A binder at this site on a Myxococcota thioredoxin faces a mixed chemical problem. Phenylalanines, alanines and a proline offer nonpolar surface, but acidic and basic side chains lie among them, and covering a charge without supplying a partner costs energy.

Target sequence: MSIADQLFASPGLTVVDFTAAWCGPCRQLAPVLHEIEQAYAGRARVVEVDTDEEPALAQAFRVTAMPTVVLLRDGREVGRFVGARPKKFVVGVVERALAGDVAIASP

Starting antibody Fv: VH: EVKLEESGGGLVQPGGSMKLSCVASGITFSDYAISWVRQSPEKGLEWVAEIGTKKSNYATHYAASVKGRFTISRDDSKSSVYLQMNNLRPEDTGIYYCTTIRFGFNAYKYWGQGTSLTVSS VL: DIVLTQSPASLAVSLGQRATISCRASESLRDGSLNLLNWFQQRPGQPPKLLIYAGLLLASGVPARFSGSGSGTDFSLNIHPMEEDDTAMYFCQQSRSDRHTFGGGTKLEIK

H: and L: mark the binder's heavy and light chains, and target residues have no prefix. Numbering is sequential along each chain. All structures and outcomes are model predictions, so experiments might show otherwise.

## Round 1: H:102 and H:103

What happens when the starting design receives H:R102L and H:F103R in CDR-H3?

Predicted affinity is lower. Originally, H:R102 hydrogen-bonds to the backbone of A9, while H:F103 rests against S10, P11 and D74. The variant cannot be placed reliably, leaving its contacts unknown, and neither change can be blamed alone.

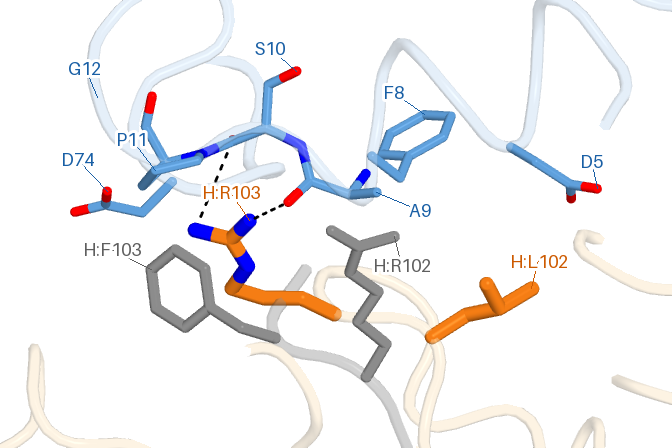
H:R102L and H:F103R near A9, P11 and D74, with old side chains gray, new ones orange and target residues blue. Dashes in these pictures mark polar contacts in a single prediction; the discussion ignores those that don't recur across predictions.

## Round 2: H:104, H:105 and L:56

How do H:G104L and H:F105D in CDR-H3 fare with L:L56G in CDR-L2?

They are predicted to be severely damaging, and no dependable pose emerges. H:G104 had grazed F8, D74 and G75, H:F105 lay against F8, and L:L56 covered A56, Q59 and A60. Crowding, a charge beside F8 and lost packing could each contribute.

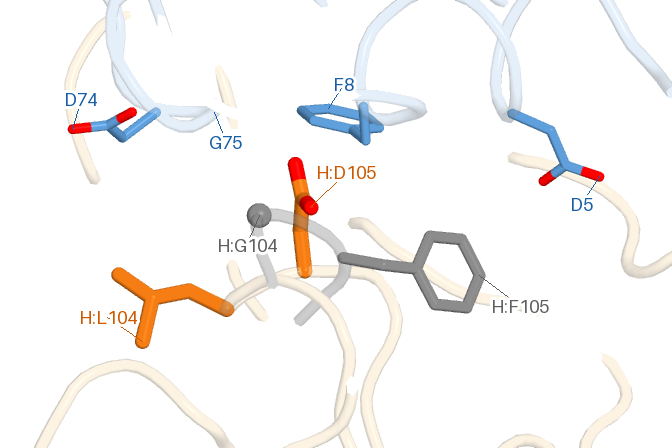
H:G104L and H:F105D, overlaid on the earlier pose near F8, D74 and G75.

## Round 3: H:105

What does H:F105T do by itself?

It is predicted to be advantageous and joins the running best. Threonine packs against F8, as phenylalanine did, so this contact needs no aromatic ring. The smaller side chain may simply fit more easily.

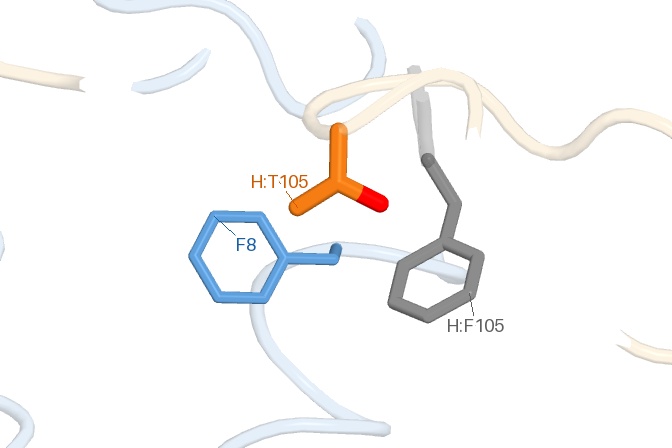
H:F105T beside F8, with the old binder overlaid on the new pose.

## Round 4: L:34 and L:35

What follows from L:L34E and L:N35G in CDR-L1?

The calculation strongly disfavors the pair. L:L34 had nestled against F8, A60 and F61, and L:N35 only brushed R62. The variant has no reliable pose, but a carboxylate probably suits that nonpolar patch poorly, and glycine may loosen the loop.

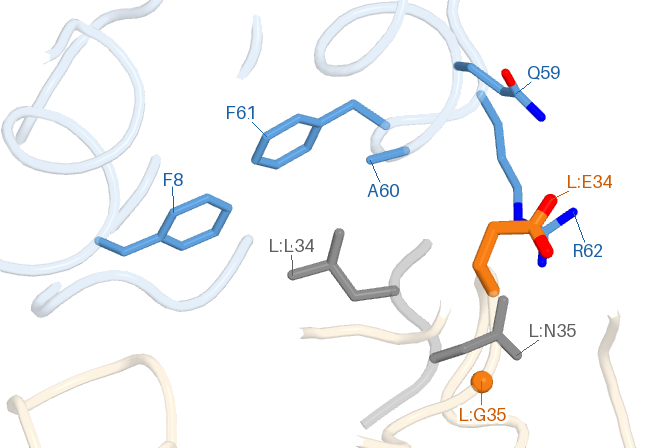
L:L34E and L:N35G, overlaid on the earlier pose near F8, F61 and R62.

## Round 5: L:33 and L:53

How does the complex respond to L:S33R in CDR-L1 and L:Y53P in the framework?

Predicted affinity is far lower. L:S33 had fitted against F61 and R62, hydrogen-bonding to E77 and, through its backbone, to R62, while L:Y53 met F8. The new contacts are uncertain. Arginine may be too bulky here, and proline removes an aromatic ring while constraining the backbone.

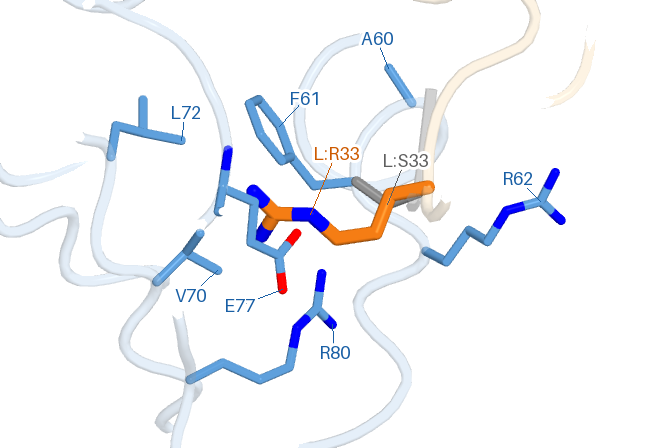
L:S33R, overlaid on the earlier pose near F61, R62 and E77.

## Round 6: H:52 and L:59

What is the effect of H:G52R in CDR-H2 with L:A59Q in CDR-L2?

The pair is predicted to stabilize the complex, and both are kept. H:52 has no steady target contact before or after, while L:Q59 just reaches D5. Nearby, L:S60 gains a hydrogen bond to D5, and L:L57 leaves F8. The benefit may therefore be indirect.

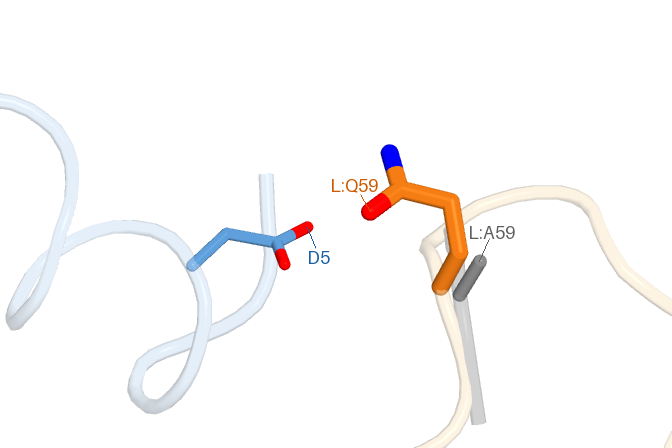
L:A59Q beside D5.

## Round 7: H:103 and L:59

What comes of combining H:F103R with L:Q59K?

The combination is predicted to be highly damaging. H:F103 had spanned F8 through P11 and shared a backbone hydrogen bond with F8. Arginine instead bonds to the backbone of A9 and lies against P11 and D74. L:K59 loses touch with D5, and the L:S60 bond to D5 disappears. Losses at either site could matter.

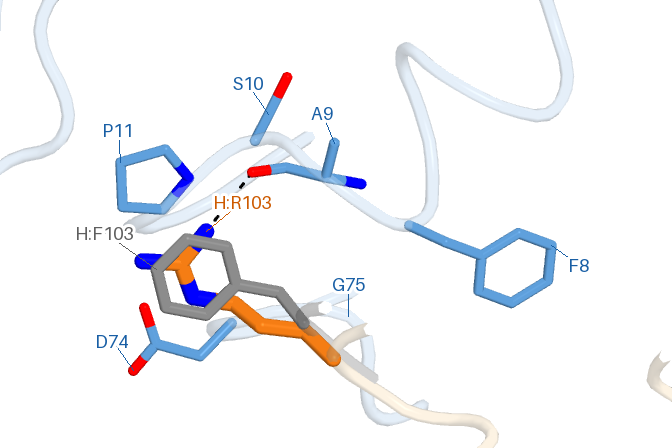
H:F103R near F8, A9, P11 and D74.

## Round 8: H:103, L:36 and L:95

What if H:F103R comes with L:L36G in CDR-L1 and L:S95N in CDR-L3?

Predicted affinity is much lower. H:R103 again trades the F8 backbone bond for one to A9, and H:R102 leaves F8, although L:L57 regains it. L:G36 gives up a faint contact with R76, and neither residue at L:95 steadily engages the target. The cost cannot be pinned on one change.

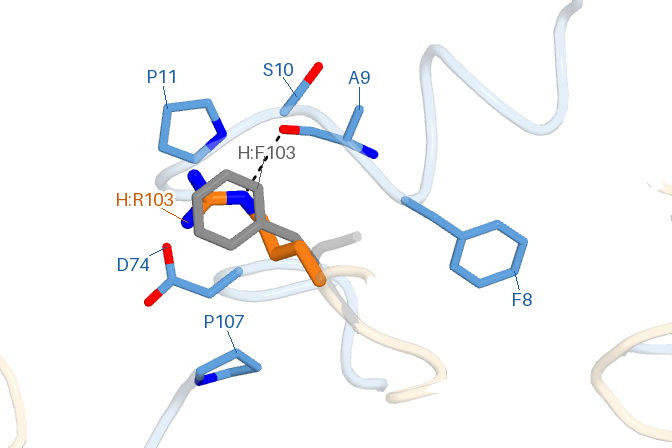
H:F103R near A9, P11, D74 and P107.

## Round 9: L:31

How does L:D31F in CDR-L1 fare alone?

It is predicted to destabilize the complex greatly. Aspartate formed a salt bridge with R76, which phenylalanine merely grazes. The pose shifts, taking H:R102 off F8 and breaking the L:S60 bond to D5. The charge pair probably helps anchor the binder.

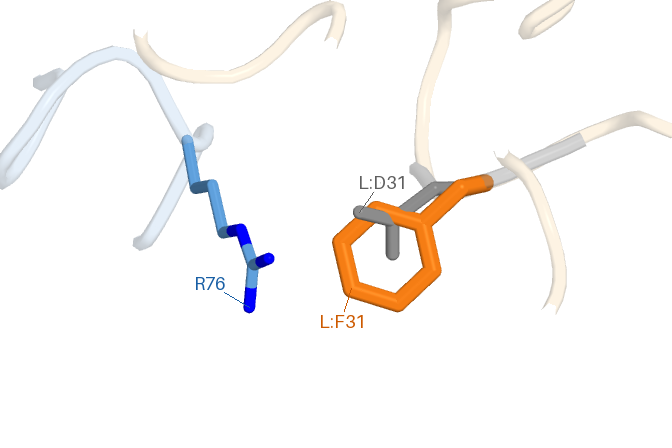
L:D31F beside R76.

## Round 10: L:31 and L:35

And if L:D31F is accompanied by L:N35D?

The calculation disfavors this pair. The R76 salt bridge is lost, L:F31 settles against A105 and P107, and L:S33 stops packing against R62. However, L:D35 turns a glancing contact with R62 into a salt bridge, which may partly compensate.

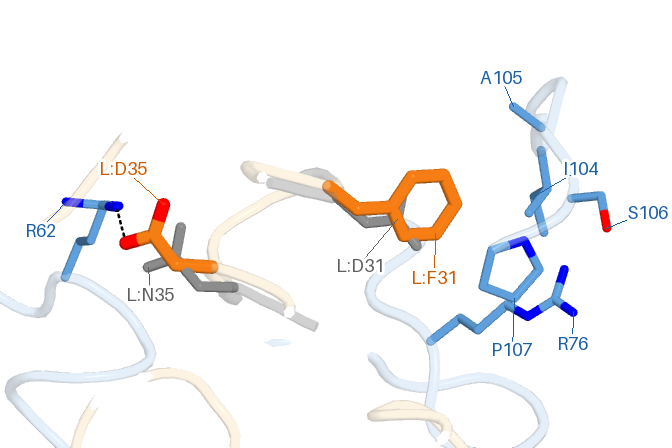
L:D31F and L:N35D with R62, R76, A105 and P107.

## Round 11: H:102 and L:31

What do H:R102E and L:D31H do together?

They are predicted to be very damaging. In the running best, H:R102 pairs with D5 and leans on F8, whereas glutamate only skims F8 and A9. L:H31 touches R76 without aspartate's salt bridge. Losing both charge pairs likely outweighs a new contact between H:F103 and D74.

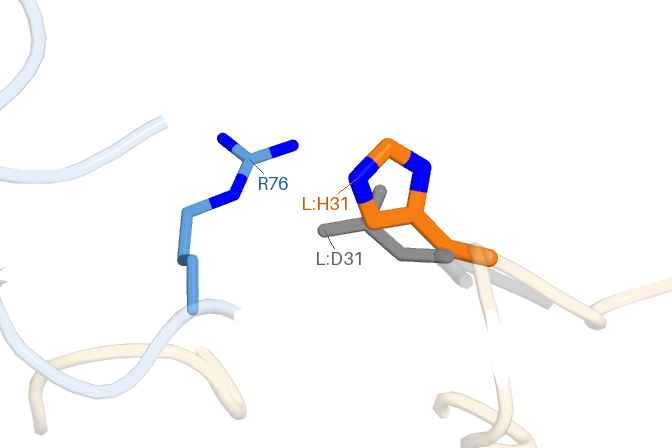
L:D31H beside R76.

## Round 12: L:30 and L:35

What results from L:R30Q and L:N35D in CDR-L1?

Predicted affinity is higher, and both changes carry forward. L:R30 held a positive charge near R62; glutamine keeps the packing and adds a hydrogen bond. L:D35 forms a salt bridge with that same arginine. Attraction replacing repulsion plausibly explains the gain, despite lost packing between L:S33 and R62.

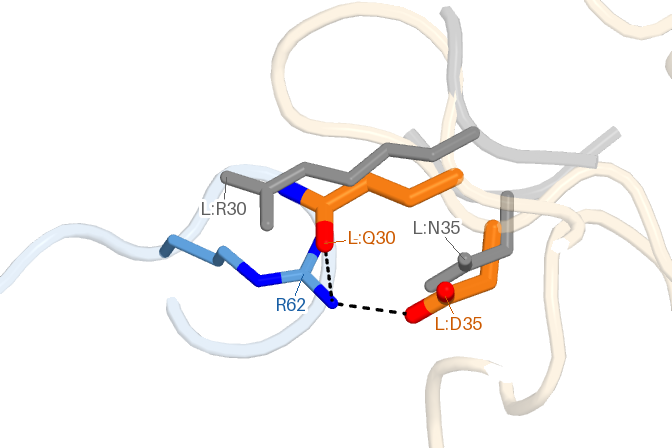
L:R30Q and L:N35D around R62.

## Round 13: L:34 and L:56

How do L:L34M and L:L56M compare with the leucines?

The methionines are disfavored by the calculation. L:M34 retains F8 and F61 but loses A60, and L:M56 retains Q59 and A60 but loses A56. Branched leucine may match this surface more closely than flexible methionine at one or both positions.

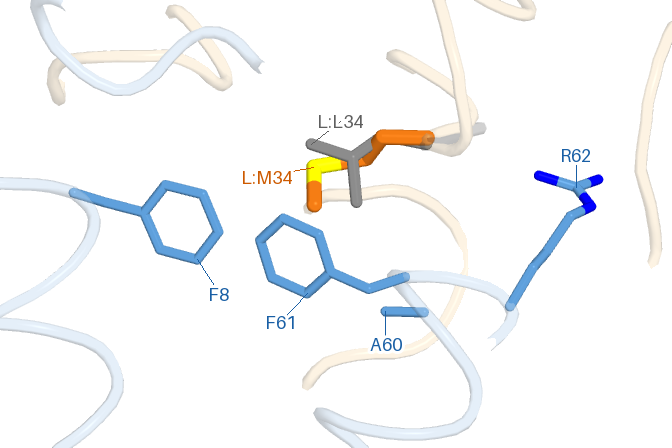
L:L34M near F8, A60 and F61.

## Round 14: H:103

What does H:F103R do as the only change?

It is predicted to be tolerated, with little difference either way, so the running best keeps phenylalanine. Arginine gives up packing along F8 through S10, retains P11, reaches D74 and P107, and hydrogen-bonds to the backbone of A9. H:S56 also gains a bond to the backbone of S106. Gains and losses appear to balance.

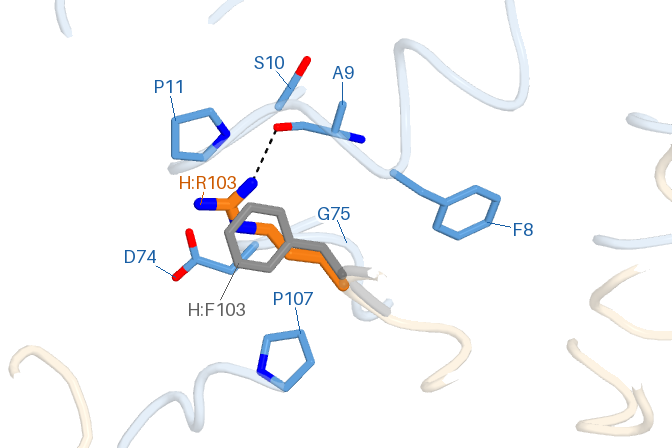
H:F103R among A9, P11, D74 and P107.

## Round 15: L:55

What does adding a methyl group through L:G55A do in CDR-L2?

The change is predicted to stabilize the complex and is retained. Neither residue steadily contacts the target, but L:Y53 gains a hydrogen bond to the backbone of A4 and packing against D5, while L:L56 loses A56. Alanine may restrict the loop and so position its neighbors.

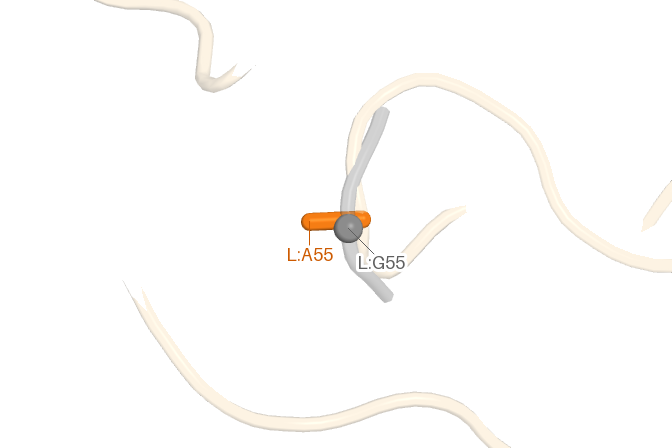
L:G55A, with no target residue close enough to draw.

## Round 16: H:103, H:109 and L:59

What happens when H:F103R and L:Q59K are joined by H:K109F in CDR-H3?

The calculation favors the trio, which enters the running best. H:K109 had no steady contact by this stage, whereas phenylalanine packs against D5. H:R103 loses F8 and P107 but bonds to the backbone of A9, and H:R102 gains packing there. L:K59 gives up glutamine's hydrogen bond to D5, and bonds from H:G104 to D74 and L:S33 to R80 also go.

The contrast with round 7 might reflect H:F109, but the light chain has also changed since then, so the credit cannot be assigned.

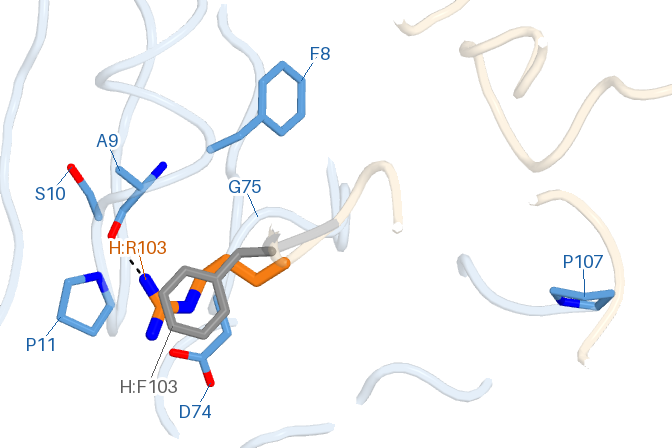
H:F103R near A9, S10, P11 and D74.

## Round 17: H:55, L:35 and L:59

How does H:K55Y in CDR-H2 fare with L:D35E and L:K59Q?

Predicted affinity is lower. Tyrosine loses the salt bridge between H:K55 and D74, while L:E35 still pairs with R62 and L:59 still grazes D5. H:R102 and H:R103 gain salt bridges with D5 and D74, respectively, but H:R102 loses its D5 backbone bond and A9 packing, and H:F109 leaves D5. The losses seem to dominate.

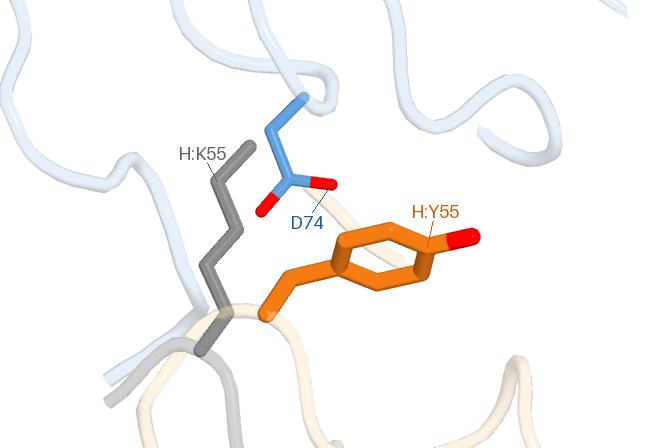
H:K55Y beside D74.

## The resulting design

The overall best comes from round 16, with predicted affinity far higher than at the start and a confidently modelled interface. It carries H:G52R, H:F103R, H:F105T, H:K109F, L:R30Q, L:N35D, L:G55A and L:A59K.

Final sequence: VH: EVKLEESGGGLVQPGGSMKLSCVASGITFSDYAISWVRQSPEKGLEWVAEIRTKKSNYATHYAASVKGRFTISRDDSKSSVYLQMNNLRPEDTGIYYCTTIRRGTNAYFYWGQGTSLTVSS VL: DIVLTQSPASLAVSLGQRATISCRASESLQDGSLDLLNWFQQRPGQPPKLLIYAALLLKSGVPARFSGSGSGTDFSLNIHPMEEDDTAMYFCQQSRSDRHTFGGGTKLEIK

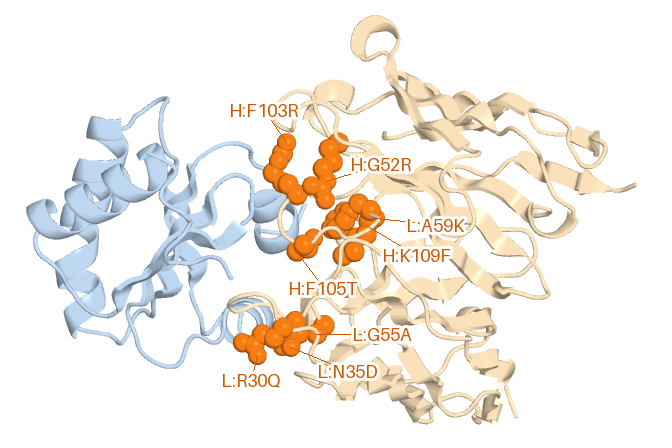
The final complex, with the target pale blue, the binder pale orange and changed side chains as orange spheres.

The predictions favor nonpolar packing bordered by matched charges. Leucines at L:34, L:56 and L:57 cover the patch around A60, while F8 is met by L:L34, L:Y53, H:R102 and a compact threonine at H:105. Aspartate at L:31, facing R76, has the clearest support among the charge pairs. The preferred design also offers R62 an acid at L:35 and a neutral amide at L:30, and gives D74 a lysine at H:55.

Hydrogen bonds come from a small L:S33 near E77, from L:Y53 and L:S60 around D5, and from arginines at H:102 and H:103 to the target backbone, although phenylalanine serves comparably at H:103. Alanine is favored over glycine at L:55 without any steady contact.

The calculations argue against giving up the acid at L:31. Less certainly, because these changes came in groups, they also disfavor acids beside F8, a positive charge next to R62, bulk at L:33, proline at L:53 and replacement of the leucines at L:34 and L:56.